# Substitutions in a nanobody designed against a Chryseobacterium CPCC family cysteine-rich protein

Target sequence: MKDIFEFKASVDNDAYRFTEEIVDSFIAFIESKSVFWGGGYSENYIQGSICCDEKLYIDEEDLQNEIVAYFQKLNDNIEVEISIFGVPKIRFDYLQCFCCGYFTIEERGNYQICPVCFWEDDGGRELTKISSPNHMILKEGRENFSRFGACDERFVKYAIKNPEDKFKKGDL

Starting nanobody: EVQLVESGGGLVQAGGSLRLSCAASGSIFSGDRMGWYRQAPGKQRVVVASIIDADFIRYSNSVKGRFTISRDNAKNTVYLQMNSLKPEDTAVYYCWLWDVDYDKYWGQGTQVTVSS

Structure prediction before any mutation:
């Protein structure tokens, strides 16, 4: 079992109370998503960790949004806090790096540097438009990767062996 | 396995400075890639800074000249010195590490709030 995030649903006033029946319904909701809750509750809060099987894929952001929506449907005064912690796990939903084709990018256009080819992901997919953070066009980055394993010759000394052992590769 | 713990966040007035630290519970090797992301409320996580060694340091354009990343491998720690802070820098700051085997580790994050 692995913990994926924590949450706290709470109310500041007497307008709403978490009953045992409500907690049982929340457990049923959580288990319908193939995840588990470990934590505690009182009349004013439900809190704890969401966890799952170590091999199970979970879209964490989607699940977080579903939990928030679940409590909001119960009562408008419930505040939900989501806390992300711990060691991130390898996720199978990585986006494809437009330079090397490996699925290494967590979110598009957030300037992540691809761990395989060192392309800085500015979200641009046009082959001939200059990428400001990379100081070259994407086509050049792809040609460089094909020739020496990184988008820029200066980064070849940082290249790590056998990226195919950790990341899927797709056609570009 | 490596655990990462950030510290040094807090509330600061615009124009002020903070220094974030990220302590690793395991060994940090010279080939490991480390860095910082930040996430503002309701927005995507974005890269702030990345470091491998003295010859590989990158900053986002929004923080260049104001933020400095460094690492001390003997202390298993990476730092982010943040100067000339702006309200736009308000976010949760996460340190991260990708080791040479492509295993990626995140910290719990530390809140930085910059008041105008």
């Amino acid at each position: 079992m692995k913990d994926i995030f924590e949450f706290k649903a709470s109310v500041d006033n007497d307008a709403y109370r978490f009953t045992e029946e409500i907690v049982d319904s929340f457990i049923a909701f959580i288990e319908s998503k193939s995840v588990f809750w470990g934590g505690g509750y009182s009349e004013n809060y439900i809190q704890g960790s969401i966890c799952c099987d170590e091999k199970l894929y979970i879209d964490e952001e989607d699940l977080q949004n579903e939990i928030v929506a679940y409590f909001q449907k119960l009562n408008d005064n419930i505040e939900v806090e989501i806390s992300i912690f711990g060691v991130p796990k390898i996720r199978f939903d990585y986006l494809q790096c437009f330079c090397c084709g490996y699925f290494t990018i967590e979110e598009r256009g957030n300037y992540q540097i691809c761990p395989v080819c060192f392309w800085e992901d500015d979200g641009g997919r046009e082959l001939t438009k200059i990428s400001s953070p990379n100081h070259m066009i994407l086509k050049e980055g792809r040609e460089n990767f094909s020739r020496f394993g990184a988008c820029d010759e200066r980064f070849v000394k940082y290249a790590i062996k056998n990226p195919e052992d950790k990341f899927k590769k797709g056609d570009l | 396995e490596v655990q990462l713990v950030e510290s040094g966040g807090g509330l600061v007035q615009a124009g002020g400075s903070l220094r974030l630290s990220c302590a690793a519970s395991g060994s940090i090797f010279s080939g490991d890639r480390m860095g910082w992301y930040r996430q503002a409320p309701g927005k995507q996580r974005v890269v702030v800074a990345s470091i491998i060694d003295a010859d590989f340091i990158r900053y986002s354009n929004s923080v260049k000249g104001r933020f400095t990343i460094s690492r001390d491998n003997a202390k298993n720690t990476v730092y982010l010195q943040m100067n000339s802070l702006k309200p736009e820098d308000t976010a949760v700051y996460y340190c991260w590490l990708w080791d040479v085997d492509y295993d990626k580790y995140w910290g719990q994050g530390t809140q930085v709030t910059v008041s105008s």

The site centers on target residues N110 to F118 and F155 to F167, with E106 alongside. The nanobody meets it with all three CDRs and framework positions 44, 45 and 47. Numbering is sequential along each chain, not by an antibody scheme. Substituted positions always belong to the binder, and the residues they contact to the target.

All structures and binding outcomes are computed, not measured. Each candidate derives from the current lead, initially the starting nanobody.

## 1. Positions 50 and 52

The substitutions are S to T at position 50 and I to R at position 52, in CDR2. S50 grazes target I113, and I52 rests on Y158. The model suggests that the pair diminishes binding. No reliable pose emerges; arginine may suit the aromatic neighbor less well than isoleucine does.

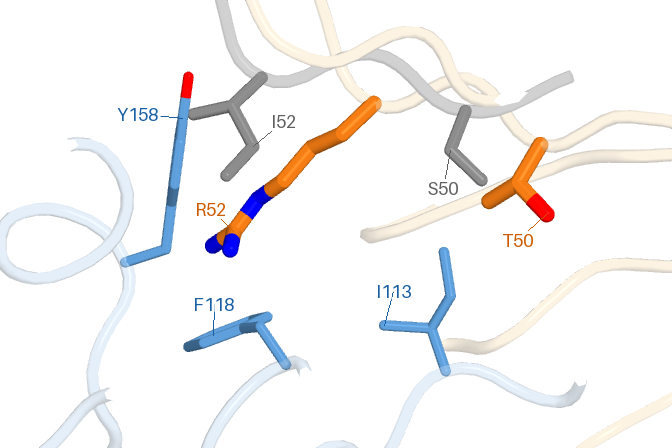
I to R at 52 and S to T at 50 near target I113, F118 and Y158, with old side chains gray, new ones orange and target residues blue. In every panel, a dashed line is a polar contact in that particular model; the discussion ignores those that don't recur across predictions.

## 2. Positions 52 and 58

This candidate has I to W at position 52 and R to Y at position 58. I52 contacts target Y158, while R58 lies against I113 and F155. Predicted binding is reduced. The binder cannot be placed confidently, so crowding by the new rings is only a possibility.

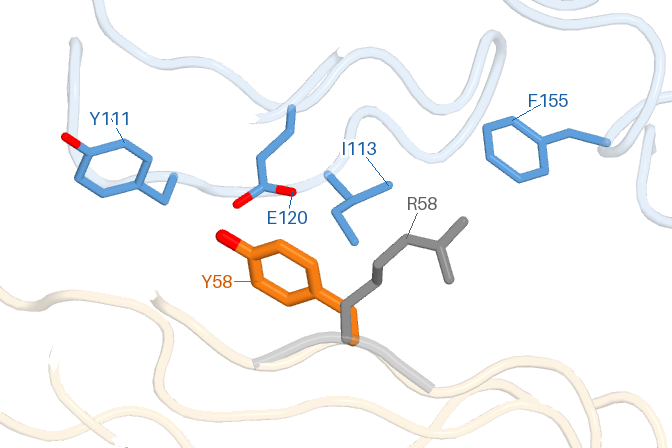
R to Y at 58 near target I113, E120 and F155.

## 3. Positions 58 and 100

R to L at position 58 accompanies V to I at position 100. R58 touches target I113 and F155, and V100 of CDR3 brushes I160. In silico, affinity declines relative to the current lead. The pose is uncertain, but position 58, near acidic target E120, may prefer a positive charge.

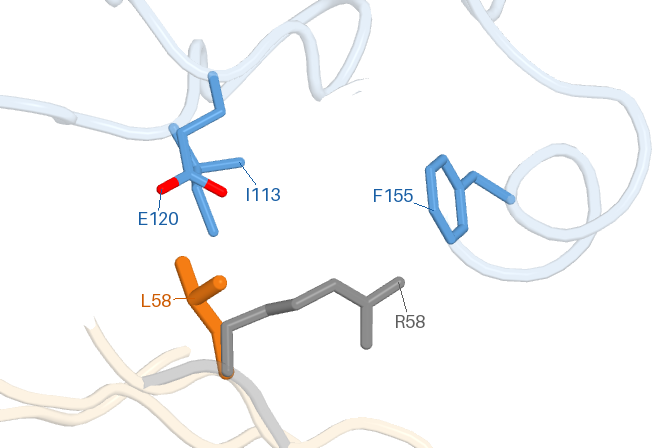
R to L at 58 near target I113, E120 and F155.

## 4. Positions 33 and 101

The substitutions are R to M at position 33 and D to I at position 101. R33, in CDR1, hydrogen-bonds to the target P115 backbone and contacts P115 and F118; the D101 backbone hydrogen-bonds to K166. The computed effect is favorable, and this candidate becomes the lead.

In a shifted pose, M33 lies against I113 and F118, while I101 only grazes K166. Flexible, uncharged methionine plausibly suits this nonpolar patch, although either substitution could be responsible.

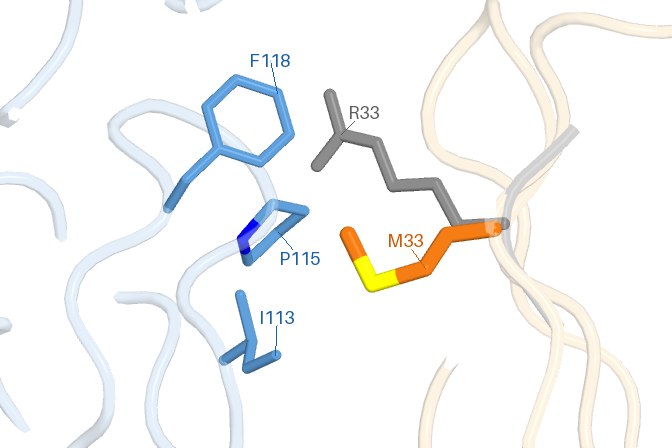
R to M at 33 beside target I113, P115 and F118.

## 5. Positions 56 and 59

F to Y at position 56 is paired with Y to F at position 59. F56 sits among target I113, F118, F155 and Y158; Y59 has no consistent contact. According to the model, binding likely weakens. No dependable pose results, perhaps because a hydroxyl is costly to bury in that hydrophobic cluster.

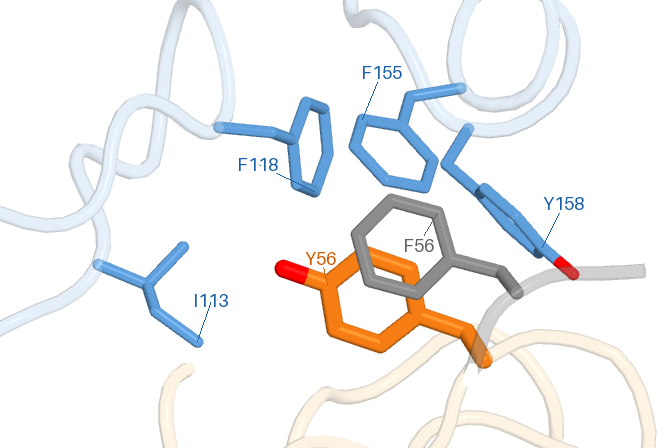
F to Y at 56 among target I113, F118, F155 and Y158.

## 6. Positions 32 and 100

This candidate carries D to W at position 32 and V to T at position 100. D32 makes no lasting contact, and V100 now rests on target I160. Predicted binding is greatly enhanced, making this the current lead.

The pose shifts, and W32 covers P115, F118 and I160 while hydrogen-bonding to the Y158 backbone. T100 only skims I160, and binder W106 leaves target I90. The indole, offering a broad nonpolar face and a hydrogen-bond donor, is the likelier contributor, though it is not tested alone.

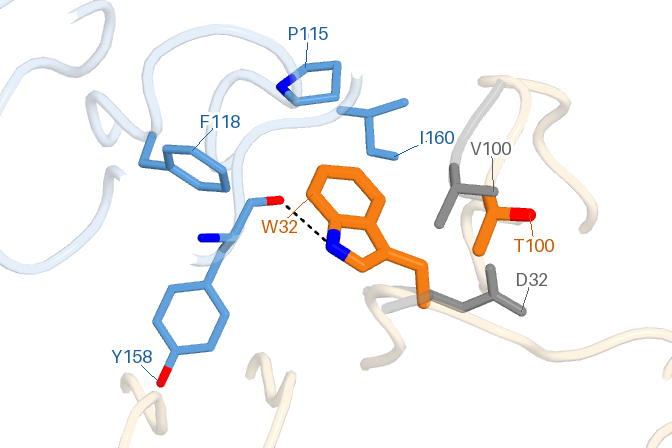
D to W at 32 and V to T at 100 beside target P115, F118, Y158 and I160.

## 7. Positions 53 and 98

D to R at position 53 joins W to D at position 98. D53 contacts and hydrogen-bonds to target Y158, and W98 lies on P115 and F167. In silico, affinity falls far below the current lead's. No pose is trustworthy. Aspartate probably cannot replace the ring's nonpolar surface, and arginine may be repelled by target K157.

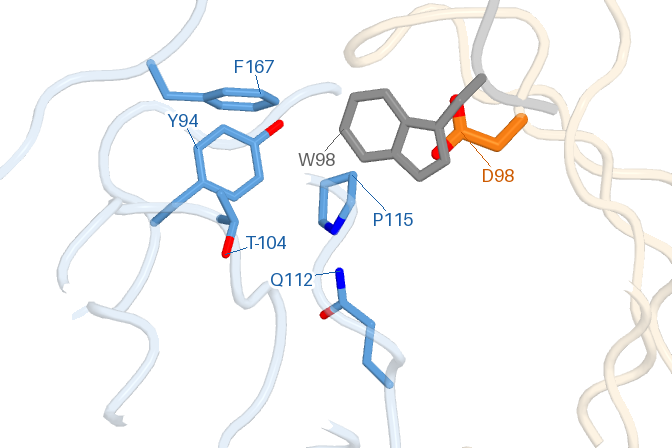
W to D at 98 near target P115 and F167.

## 8. Positions 99 and 102

The substitutions are D to Q at position 99 and Y to K at position 102. D99 grazes target I160. Y102 nestles among P115, V116, I160, P163, K166 and F167, hydrogen-bonding to the I160 backbone. The computed effect is strongly unfavorable.

Q99 finds no steady partner, and K102 merely brushes E61 and K166. The shifted binder also loses its W32 hydrogen bond and its D103 salt bridge to target K166. Vacating the largely nonpolar pocket is the probable cause.

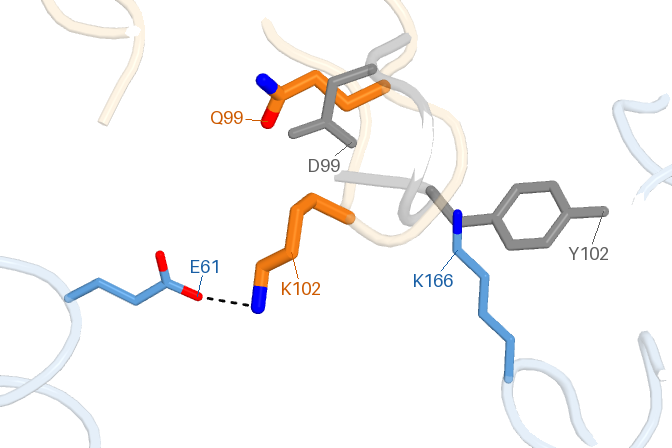
Y to K at 102 and D to Q at 99, with target E61 and K166.

## 9. Positions 32 and 100

W to D at position 32 comes with T to I at position 100. W32 engages target P115, F118, I160 and the Y158 backbone; T100 skims I160. The model indicates that binding likely diminishes.

D32 makes no stable contact, and I100 settles on I160, apparently without compensating for the indole. As the pose moves, binder R45 trades a salt bridge with target E106 for a backbone hydrogen bond to N110.

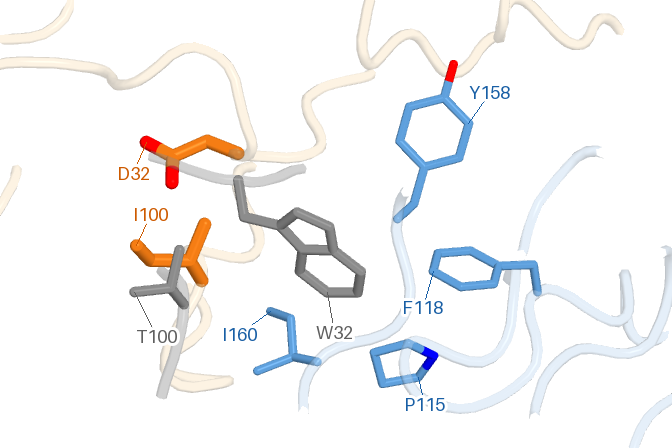
W to D at 32 and T to I at 100 near target P115, F118, Y158 and I160.

## 10. Positions 53 and 104

This candidate has D to L at position 53 and K to R at position 104. D53 hydrogen-bonds to target Y158, and K104 lies against E106 in a salt bridge. Predicted binding is sharply reduced.

L53 touches Y158 but cannot hydrogen-bond, while R104 retains the salt bridge. In the altered pose, binder D55 takes over bonding to Y158 and the I101 backbone bonds to K166, but F56 leaves target F118 and Y102 leaves V116. Looser packing may contribute, though these exchanges do not clearly explain so large a drop.

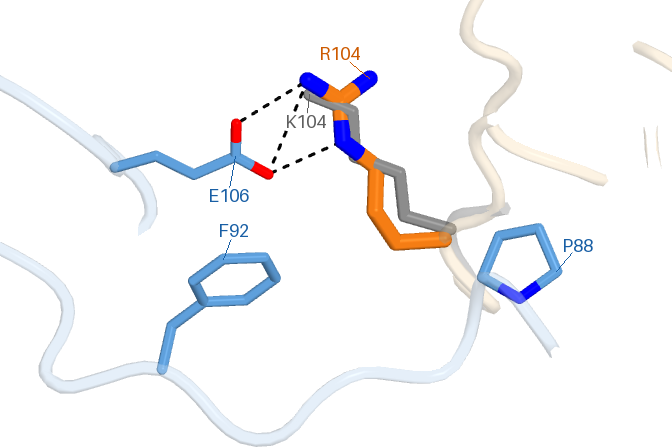
K to R at 104 near target P88, F92 and E106.

## 11. Positions 32 and 102

W to Y at position 32 accompanies Y to D at position 102. Both original rings contact target P115 and I160 and hydrogen-bond to the target backbone. In silico, affinity declines steeply from the current lead's. No credible pose is found. Aspartate likely fits the nonpolar pocket poorly, which leaves the merit of Y32 unresolved.

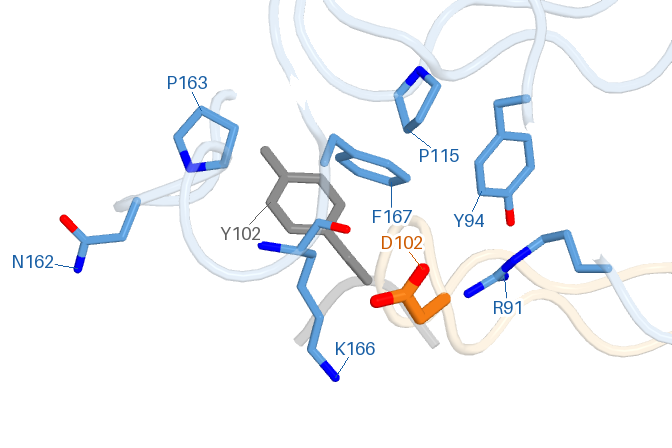
Y to D at 102 near target P115, P163, K166 and F167.

## 12. Positions 58 and 103

The substitutions are R to K at position 58 and D to N at position 103. R58 rests on target I113, and D103 forms a salt bridge with K166. The computed effect is favorable, and the candidate becomes the lead.

K58 keeps the charge and the I113 contact, while N103 only brushes P88 and K166. With a change of pose, binder W106 reaches target K89 and R45 loses its salt bridge to E106. The contacts offer no clear explanation for the gain.

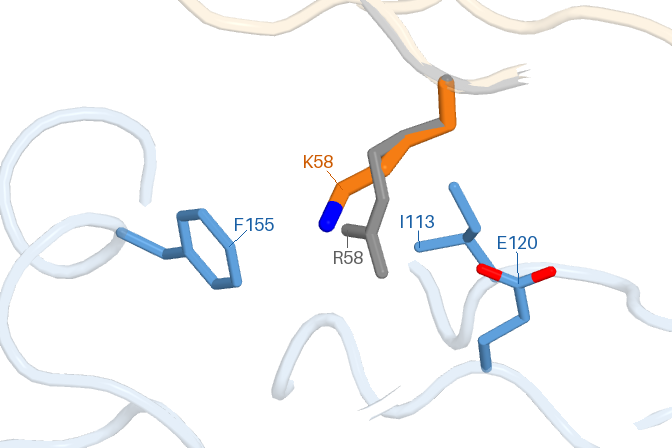
R to K at 58 near target I113, E120 and F155.

## 13. Positions 28 and 50

I to T at position 28 is paired with S to P at position 50. I28 leans on target E6, and S50 grazes I113. By the model's account, binding likely weakens.

T28 loses its contact, while P50 meets I113. The repositioned binder gains bonds from R45 to target N110 and K58 to E120, but W106 leaves K89. Lost packing or proline-induced strain may outweigh those additions.

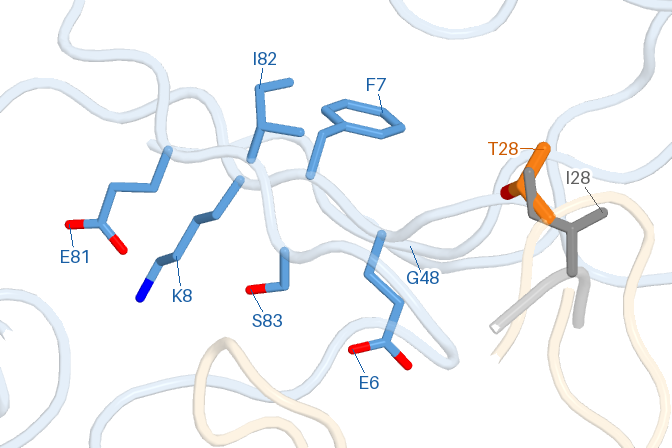
I to T at 28 near target E6, E81 and S83.

## 14. Positions 52 and 102

This candidate carries I to V at position 52 and Y to W at position 102. I52 now contacts target F118 and Y158, and Y102 occupies its pocket beside I160. Predicted binding is reduced.

V52 reaches only Y158. W102 adds K161 and N162 but gives up V116 and the I160 hydrogen bond, and the shift separates binder W106 from target K89. A larger ring seemingly cannot replace tyrosine's hydroxyl, although the shorter valine may also matter.

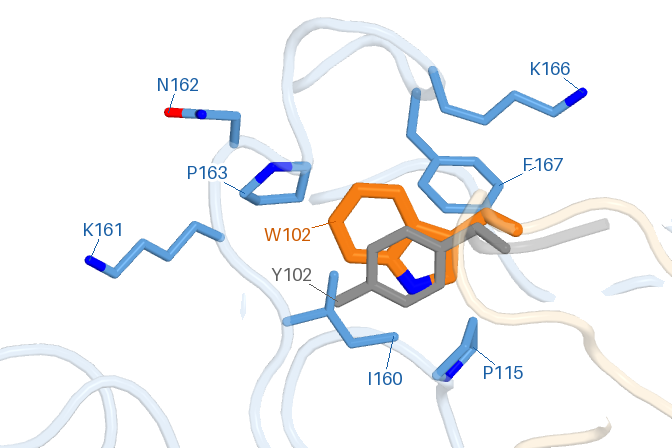
Y to W at 102 among target P115, I160, P163, K166 and F167.

## 15. Positions 100 and 104

T to I at position 100 joins K to E at position 104. T100 skims target I160, and K104 pairs with E106. In silico, affinity drops far below the current lead's.

I100 still only skims I160. In a shifted pose, E104 forms a salt bridge with target R91 and a hydrogen bond to Y94, but sits near E106, where repulsion probably dominates. Binder W106 loses target K89.

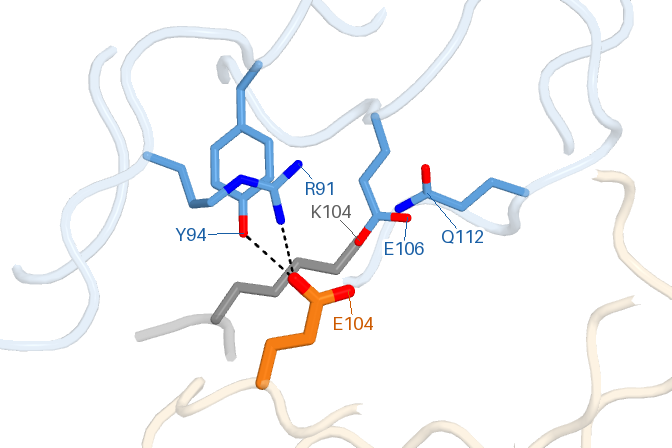
K to E at 104 near target R91, Y94 and E106.

## 16. Positions 28 and 104

The substitutions are I to R at position 28 and K to E at position 104, whose original residues contact target E6 and E106, respectively. The computed effect is strongly unfavorable.

R28 finds no partner, and E104 again lies near E106. The binder shifts, losing contacts from Q44 to target E107 and W106 to K89. Two large declines sharing E104 point toward charge repulsion.

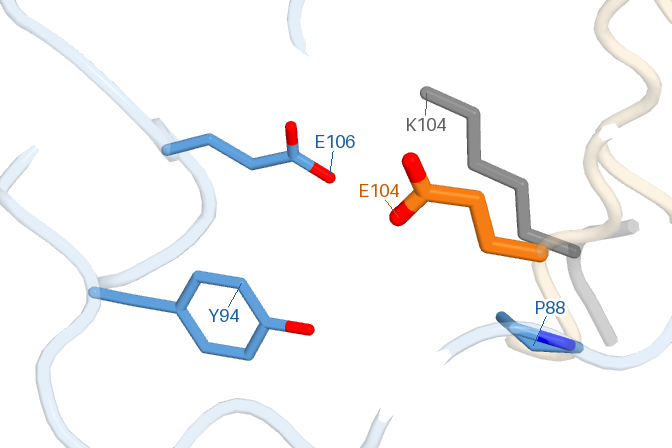
K to E at 104 near target P88, Y94 and E106.

## 17. Positions 29 and 32

F to D at position 29 comes with W to D at position 32. F29 brushes target Q47, and W32 spans P115, F118 and I160, bonding to the Y158 backbone. The model suggests that binding diminishes greatly. The pose moves and neither aspartate holds a contact, consistent with a need for nonpolar surface in CDR1.

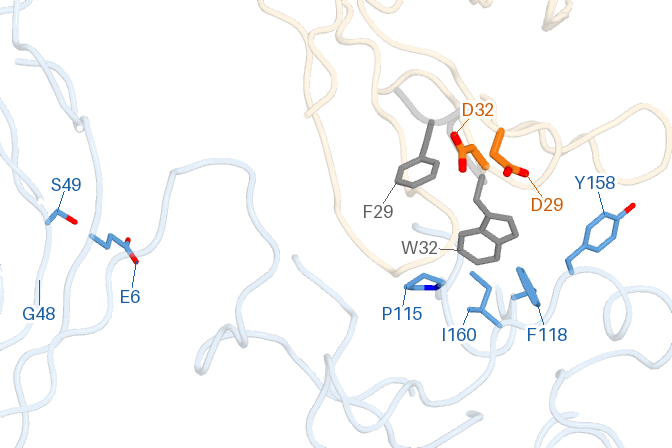
W to D at 32 and F to D at 29 near target E6, P115, F118 and I160.

## 18. Positions 101 and 103

I to Q at position 101 accompanies N to A at position 103. I101 grazes target D3 and K166, and N103 grazes P88 and K166. Predicted binding is essentially unaltered, so the lead is retained. The pose shifts, with Q101 skimming K166 and A103 making no regular contact. Both positions appear peripheral.

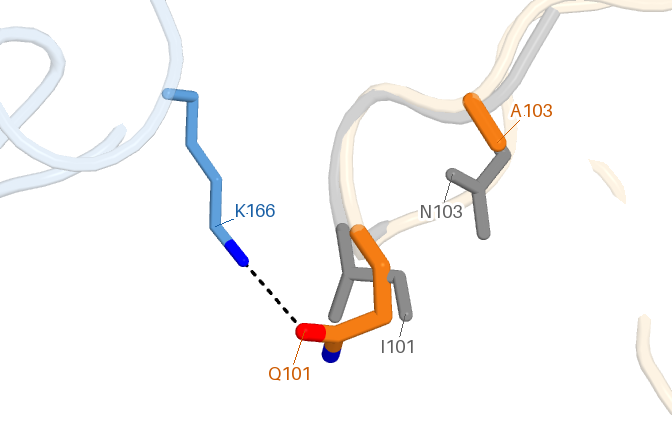
I to Q at 101 and N to A at 103 near target K166.

## Final design and target preferences

The best design is candidate 12, combining the substitutions of candidates 4, 6 and 12. Its predicted binding is far better than the starting nanobody's, with moderate confidence in the interface.

Final sequence: EVQLVESGGGLVQAGGSLRLSCAASGSIFSGWMMGWYRQAPGKQRVVVASIIDADFIKYSNSVKGRFTISRDNAKNTVYLQMNSLKPEDTAVYYCWLWDTIYNKYWGQGTQVTVSS

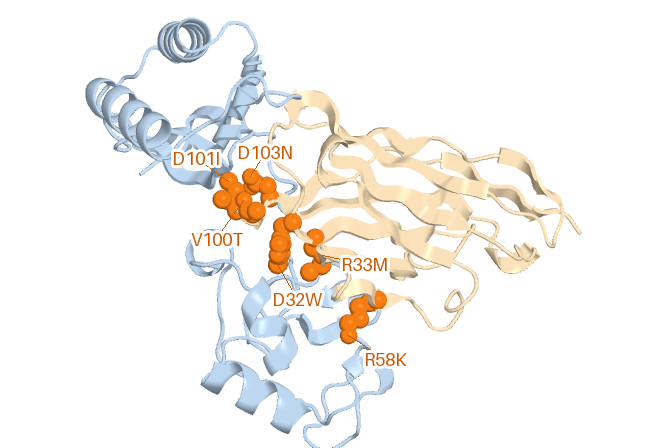
The final complex, with target pale blue, binder pale orange and side chains that differ from the start as orange spheres.

Because substitutions come in pairs, individual preferences remain inferences. The predictions favor hydrophobic coverage of target I113, P115, F118, Y158, I160 and F167, supplied by binder W32, M33, I52, F56, W98 and Y102. Tryptophan at 32 and tyrosine at 102 combine ring packing with hydrogen bonds to the target backbone.

Around this core, the predictions favor aspartate at binder position 53 for target Y158, lysine at 104 for E106, and a positive side chain at 58, with lysine in the best design. Binder D55 pairs with target K157, and framework Q44, R45 and V47 hold the target's E107 to Q112 stretch, but these positions are untested. Binder positions 101 and 103 appear tolerant.

The predictions argue against charged replacements for the rings at binder positions 32, 98 and 102, an acid at 104 and, more tentatively, resizing I52 or adding a hydroxyl to F56.